Researcher: The target is the minor tail protein from an unclassified Caudoviricetes phage.

Target sequence: MRKRAGMRIAADMMNDNSIDEQTSSGLQLEDDFSFLSFRGEKVNGVTSLSITLEYVGSGITATAEGNIGDAIVGFLPEGWWPPEQITSYFGKSDDSDGSFTVQTTGRILLKTMNNNAVLDSGQLVFLAVMWISENN

Starting nanobody, numbered sequentially along its chain: QVQLQESGGGLVQAGGSLRLSCAASGSIYSIKYAGWYRQAPGKQRELVAHSKRSGGTIYADSVKGRFTISRDNAKNTVYLQMNSLKPEDTAVYYCNAKILLYDGIDEDYWGQGTQVTVSS

In silico complex, binder last:
């Protein structure tokens, strides 16, 4: 992180400011997801995101192999896109899980769930992901 | 089989306008959502505009107020009206759509892309 010209060298500059950049806004959702919370942080070249949503659609059922027909969640705000597609895991408010991707366009897609799992209207979805940021 | 075909790209002077079309062909029951993306040389593909299932829209900040996404469901066609074009808008533009077929299968499809070049 770049410091201002003429900055003093003091103990408080040596005491790190552990968050270089943060956001809780700019997440845009497709119709089947309702916003509960969003936090993004950039710390020492690591970007981390935490998103909690309510599913408000008509239901998604995974196949016996865990496939769902790629459910679009929404789009991350500019400045918070990964340098390459990242796959991570999401939790549900029941006892099942799934996988999701974040594409370089900021597009978020649910990809799989436990075999035969159901995502019902009213259930919460917890997405967390992190990546090494492109150098700034 | 389903195909998305973009058209309407080309060379235009800065400040000009273009209208891109994306025609979906095949045994299509409906378009669930659609969008436009673009990729300039050496850059990652980026969202330009997205038309949600219910008709709401999402735009990239760089195009808000200048570009408008719309659909004609009777023609299975998605449009991007691009006004006040800038050299920075130069890219290959790709159509994306999630399409429900009459057999009940729905999948994401991408077009081949159309070049837009904005000269100063």
């Amino acid at each position: 992180m770049r410091k201002r010209a003429g900055m003093r060298i003091a103990a408080d500059m040596m005491n790190d400011n552990s968050i270089d950049e943060q956001t809780s806004s700019g997440l845009q959702l497709e119709d089947d997801f309702s916003f509960l919370s969003f936090r993004g942080e950039k710390v020492n070249g690591v970007t981390s995101l935490s998103i909690t949503l309510e599913y408000v659609g008509s239901g998604i059922t995974a196949t016996a192999e865990g496939n769902i027909g790629d459910a679009i969640v929404g789009f991350l705000p500019e400045g918070w896109w990964p340098p390459e597609q990242i796959t991570s895991y999401f939790g549900k408010s029941d006892d099942s899980d799934g996988s999701f991707t974040v594409q370089t366009t900021g597009r978020i897609l649910l990809k799989t769930m436990n075999n035969n799992a159901v995502l019902d209207s009213g259930q919460l979805v917890f997405l967390a992901v992190m990546w090494i940021s492109e150098n700034n | 089989q389903v195909q998305l075909q973009e058209s309407g790209g080309g060379l235009v002077q800065a400040g000009g306008s273009l209208r891109l079309s994306c025609a979906a062909s095949g045994s299509i029951y409906s378009i669930k959502y659609a969008g436009w993306y673009r990729q300039a040389p050496g850059k990652q593909r980026e969202l330009v505009a997205h038309s949600k299932r219910s008709g709401g829209t999402i735009y990239a900040d760089s195009v808000k107020g200048r570009f408008t996404i719309s659909r004609d469901n009777a023609k299975n066609t998605v449009y991007l009206q691009m006004n006040s074009l800038k050299p920075e808008d130069t890219a290959v533009y790709y159509c994306n759509a999630k399409i429900l077929l009459y057999d009940g299968i729905d999948e994401d499809y991408w077009g081949q892309g159309t070049q837009v070049t904005v000269s100063s």

Modeller: All structures and outcomes here are computed predictions, not measurements.

Researcher: How does the first design fare, with H50Y and S54Y in the binder's CDR2?

Modeller: It ranks far worse than the start. His50 hydrogen-bonds to target Glu30 and rests against Phe75, while Ser54 bonds to target Asp31 through both backbone and side chain. Two tyrosines might crowd this patch, but the variant has no reliable pose to show it.

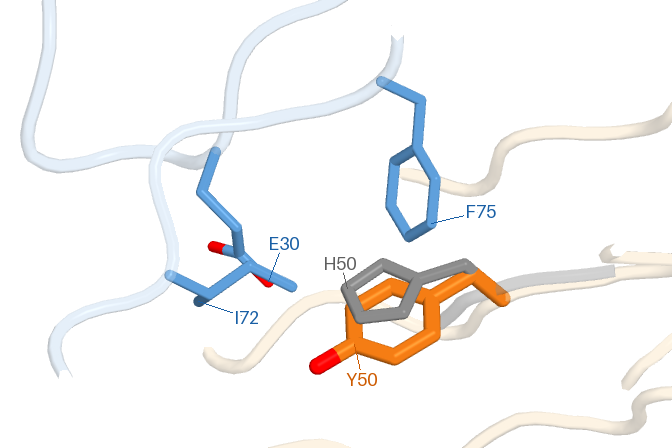
H50Y overlaid on the earlier pose, with the old side chain gray, the new one orange, and target Glu30, Ile72 and Phe75 blue. Here and below, any dashes link polar atoms that lie close in one sampled model; the discussion ignores those that don't recur across predictions.

Researcher: What about I58V, also in CDR2?

Modeller: That ranks far worse too. Ile58 lies against target Gln28 and Phe75, and with valine the binder cannot be placed confidently. Valine is one carbon smaller and may leave that space underfilled.

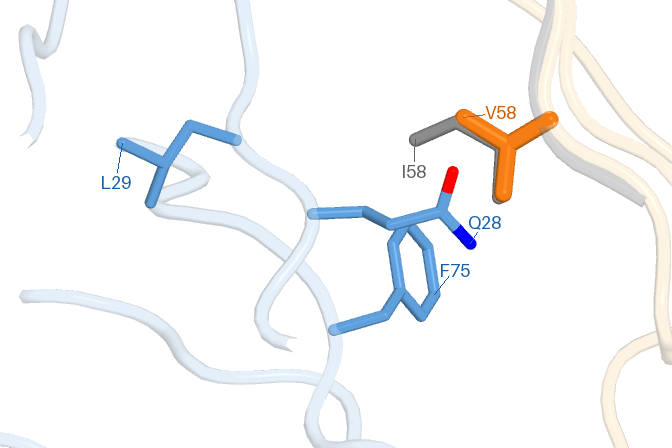
I58V on the earlier pose, beside target Gln28, Leu29 and Phe75.

Researcher: And K98L, in CDR3?

Modeller: The design ranks worse. Lys98 donates hydrogen bonds to the target backbone at Gly69 and Asp70. Leucine's side chain cannot do that, which probably explains why the pose becomes uncertain.

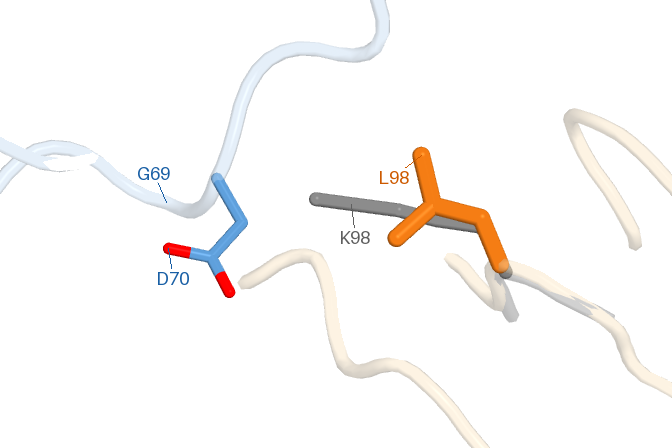
K98L on the earlier pose, with target Gly69 and Asp70.

Researcher: What does H50Y do alone?

Modeller: It ranks about the same, so the start remains the running best. Tyr50 keeps the bond to target Glu30 and the contact with Phe75, and adds packing against Glu30 and Ile72 without a clear benefit. Since tyrosine is tolerated here, the first design likely suffers from S54Y or from the combination.

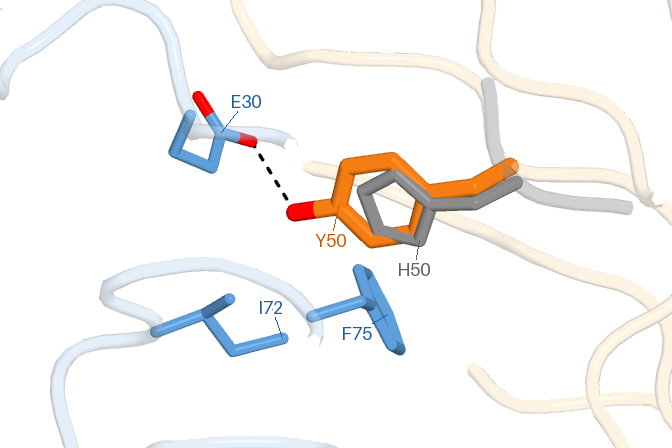
H50Y among target Glu30, Ile72 and Phe75.

Researcher: Next come Y29S in CDR1 and D106E in CDR3.

Modeller: This pair ranks better and becomes the running best. Binder position 29 has no stable target contact before or after, and Glu106 only grazes target Gly69, where Asp106 has no steady partner. Elsewhere, binder Tyr33 gains packing against target Glu30. These small changes do not clearly explain the gain, and neither mutation can be credited alone.

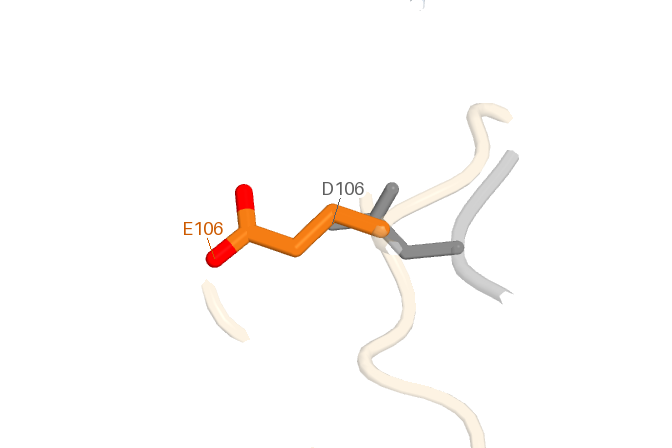
D106E, with no target residue near enough to be drawn.

Researcher: Building on that, what about R53N in CDR2 with D108Q in CDR3?

Modeller: Together they rank far worse. Binder Arg53 forms a salt bridge with target Asp32, and binder Asp108 forms one with target Arg107. The neutral amides give up both charge pairs, a plausible reason why no dependable pose emerges.

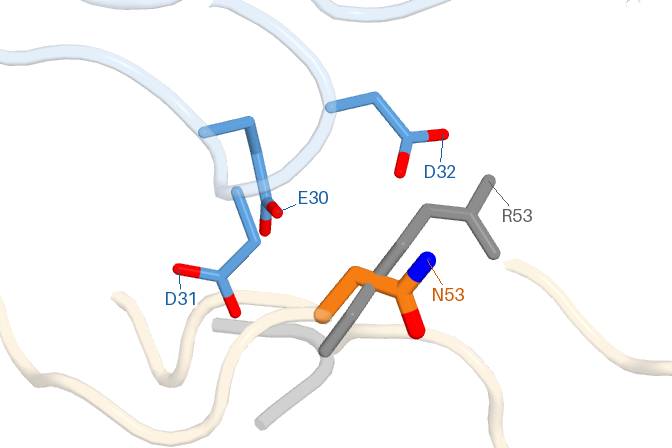
R53N on the earlier pose, facing target Glu30, Asp31 and Asp32.

Researcher: How do S54N and D108N compare with the running best?

Modeller: They rank far worse. Asn54 replaces the hydroxyl that bonds to target Asp31, and Asn108 keeps aspartate's shape without the charge that pairs with target Arg107. Either loss could matter, and the new contacts are uncertain.

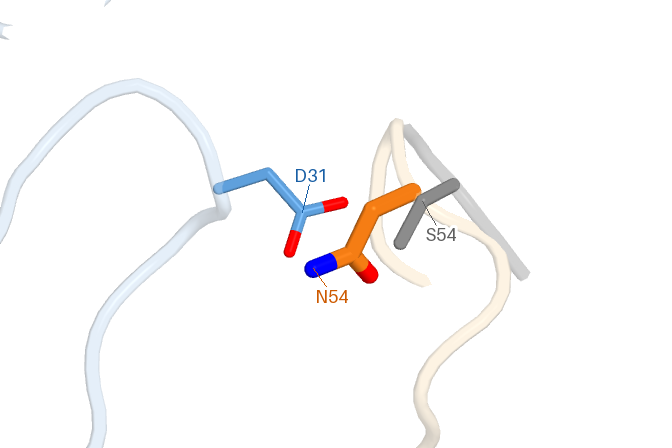
S54N on the earlier pose, next to target Asp31.

Researcher: And H50L with S54K?

Modeller: Again the design ranks far worse, with no trustworthy pose. Leucine cannot reproduce the bond from His50 to target Glu30. Lysine might seem suited to target Asp31, but it may be too long to bond as Ser54 does.

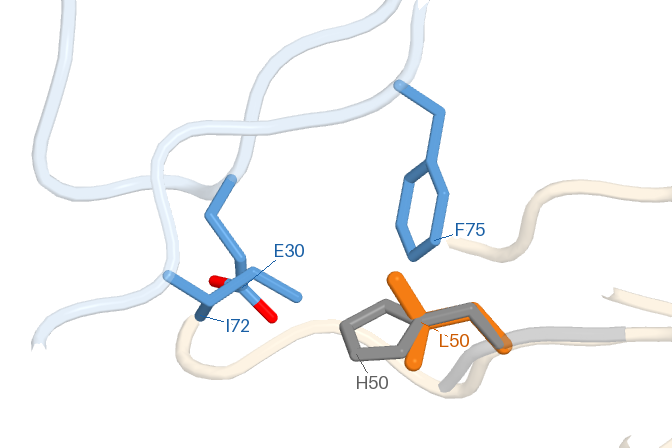
H50L on the earlier pose, near target Glu30, Ile72 and Phe75.

Researcher: What happens with R53K in CDR2 and I105L in CDR3?

Modeller: The result ranks better, and both mutations carry forward. Like arginine, Lys53 bonds through its backbone to target Glu30 and Asp31 and forms the salt bridge with Asp32, and it now also packs against Asp32. Neither residue at binder position 105 contacts the target steadily. Lysine may fit the acidic loop more snugly, but its effect is not isolated.

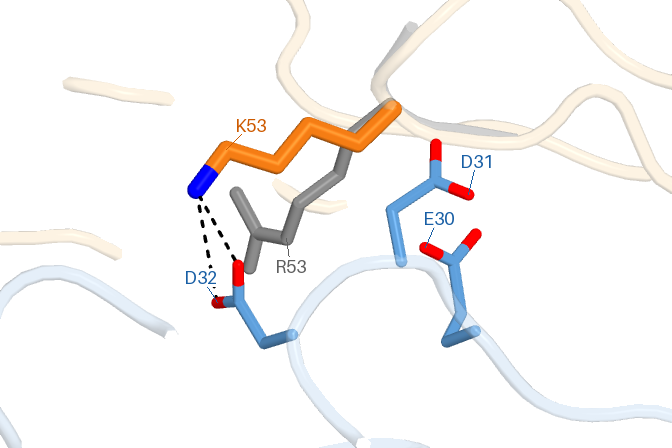
R53K beside target Glu30, Asp31 and Asp32.

Researcher: Next are Y33R in CDR1 and K52H in CDR2.

Modeller: That design ranks far worse. Tyr33 sits against target Glu30 and Ile72, while Lys52 bonds to the backbone of target Leu29 and lies along Glu30 and Asp31. The variant's placement is unresolved, but histidine probably lacks lysine's reach, and arginine may substitute poorly for the aromatic ring.

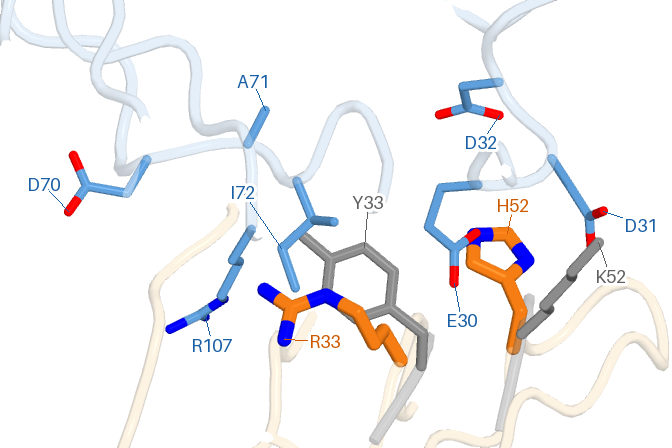
K52H and Y33R on the earlier pose, with target residues including Glu30, Asp31, Ile72 and Arg107.

Researcher: What about Y33L with N96D, in CDR1 and CDR3?

Modeller: These also rank far worse. Asn96 hydrogen-bonds to target Arg107, so aspartate could in principle add a salt bridge, yet no convincing pose appears. Losing the Tyr33 ring against target Ile72 may outweigh any such gain, or Asp96 may itself be unfavorable.

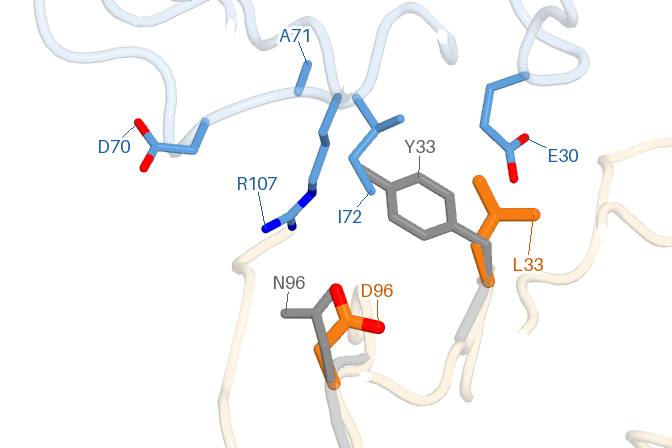
Y33L and N96D on the earlier pose, with target residues including Glu30, Ile72 and Arg107.

Researcher: And Y33E with S54I?

Modeller: The pair ranks far worse. Glutamate would put negative charge where Tyr33 meets target Glu30, and isoleucine has no hydroxyl for target Asp31. Both are plausible penalties, though there is no reliable pose to check them against.

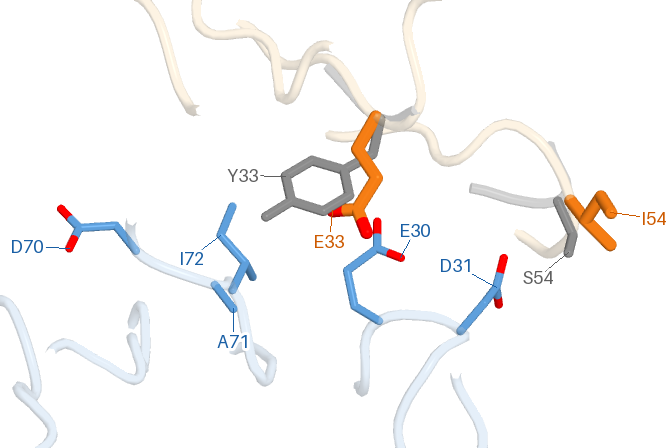
Y33E and S54I on the earlier pose, with target residues including Glu30, Asp31 and Ile72.

Researcher: How does I58F fare?

Modeller: It ranks far worse. Phe58 still touches target Gln28 and Phe75 and also reaches Glu30, but the binder adopts a different pose. With valine also faring badly, this site seems to need a side chain close to isoleucine in size and shape.

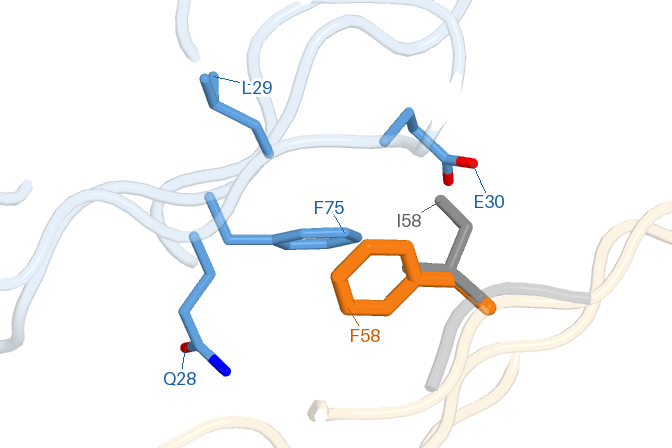
I58F with the old binder overlaid on the new pose, near target Gln28, Leu29, Glu30 and Phe75.

Researcher: What does K98R do?

Modeller: This single mutation ranks better and joins the running best. Arg98 keeps the bonds to the target backbone at Gly69 and Asp70, while binder Lys53 loses its packing against target Asp32 but retains the salt bridge. Arginine's broad guanidinium group may meet the backbone carbonyls with better geometry. A need for donors here would also fit leucine's poorer showing.

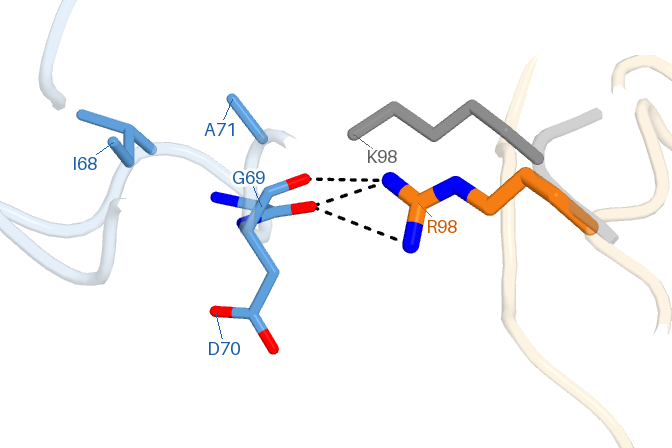
K98R alongside target Ile68, Gly69, Asp70 and Ala71.

Researcher: And K53E?

Modeller: The charge reversal ranks far worse. Lys53 pairs with target Asp32, whereas glutamate would face the target's acidic run of Glu30, Asp31 and Asp32. Repulsion is the likely reason the binder finds no clear placement.

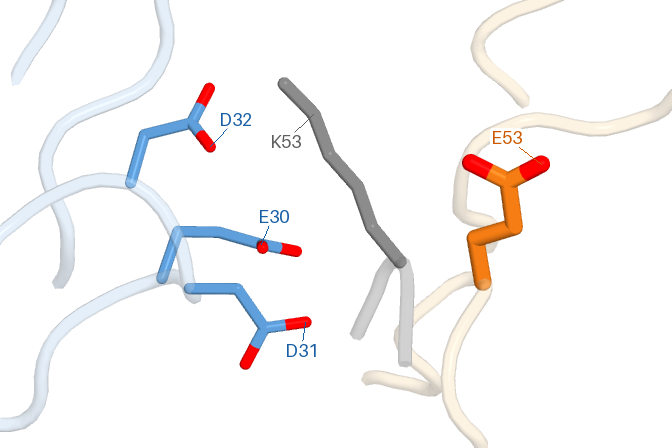
K53E on the earlier pose, facing target Glu30, Asp31 and Asp32.

Researcher: What about K53R together with L101G in CDR3?

Modeller: That combination ranks worse. Arg53 keeps its backbone bond to target Glu30 but loses the one to Asp31 and the salt bridge with Asp32. Binder His50 also stops packing against target Glu30, and binder Asn96 loses its bond to target Arg107. Position 101 has no steady contact either way. Arg53 does form the salt bridge in earlier designs, so glycine may be loosening CDR3, but the two effects cannot be separated.

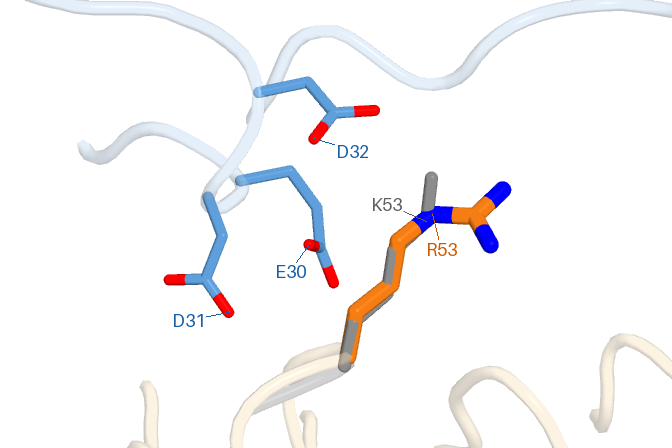
K53R with target Glu30, Asp31 and Asp32.

Researcher: And Y33W with H50K?

Modeller: They rank far worse. In the running best, Tyr33 rests on target Ile72 and bonds to Arg107, while His50 engages target Glu30 and Phe75. Tryptophan may be too bulky, and lysine offers Phe75 no ring, though the variant's pose is too uncertain to confirm either idea.

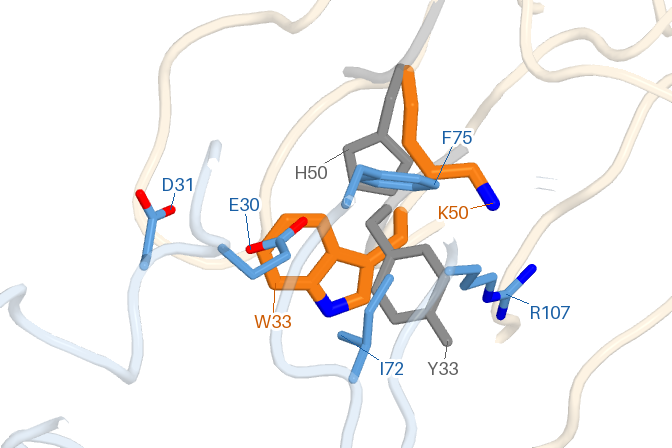
Y33W and H50K on the earlier pose, with target Glu30, Asp31, Ile72, Phe75 and Arg107.

Researcher: Which design is best overall?

Modeller: The one carrying Y29S, R53K, K98R, I105L and D106E. It ranks far better than the start, and its interface is predicted with confidence.

Final sequence: QVQLQESGGGLVQAGGSLRLSCAASGSISSIKYAGWYRQAPGKQRELVAHSKKSGGTIYADSVKGRFTISRDNAKNTVYLQMNSLKPEDTAVYYCNARILLYDGLEEDYWGQGTQVTVSS

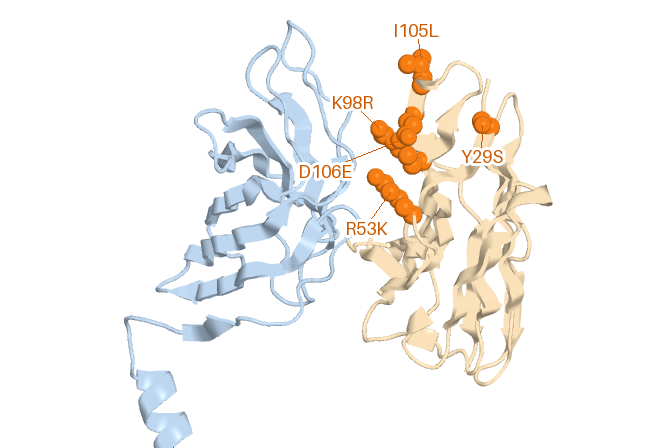
The whole final complex, with the target pale blue, the binder pale orange, and side chains that differ from the start as orange spheres.

Researcher: What does this target want from a binder?

Modeller: The predictions favor a CDR2 that complements the target's acidic loop from Glu30 to Asp32, with lysine at 52, a positive charge at 53 and a small hydroxyl-bearing serine at 54. Around target Ile72 and Phe75, they favor binder Tyr33, histidine or tyrosine at 50, and isoleucine at 58.

In CDR3, they favor a long hydrogen-bond donor at 98, preferably arginine, for the target backbone at Gly69 and Asp70, with binder Asn96 and Asp108 meeting target Arg107. The unchanged framework adds contacts, including binder Leu47 on target Phe75 and binder Tyr37 on target Thr105.

They disfavor an acid at binder position 53, leucine at 98, and valine or phenylalanine at 58. Every design that replaces Tyr33, Lys52, Ser54, Asn96 or Asp108 also ranks far worse, but those mutations all come in pairs, so each residue's share of the predicted binding is less certain.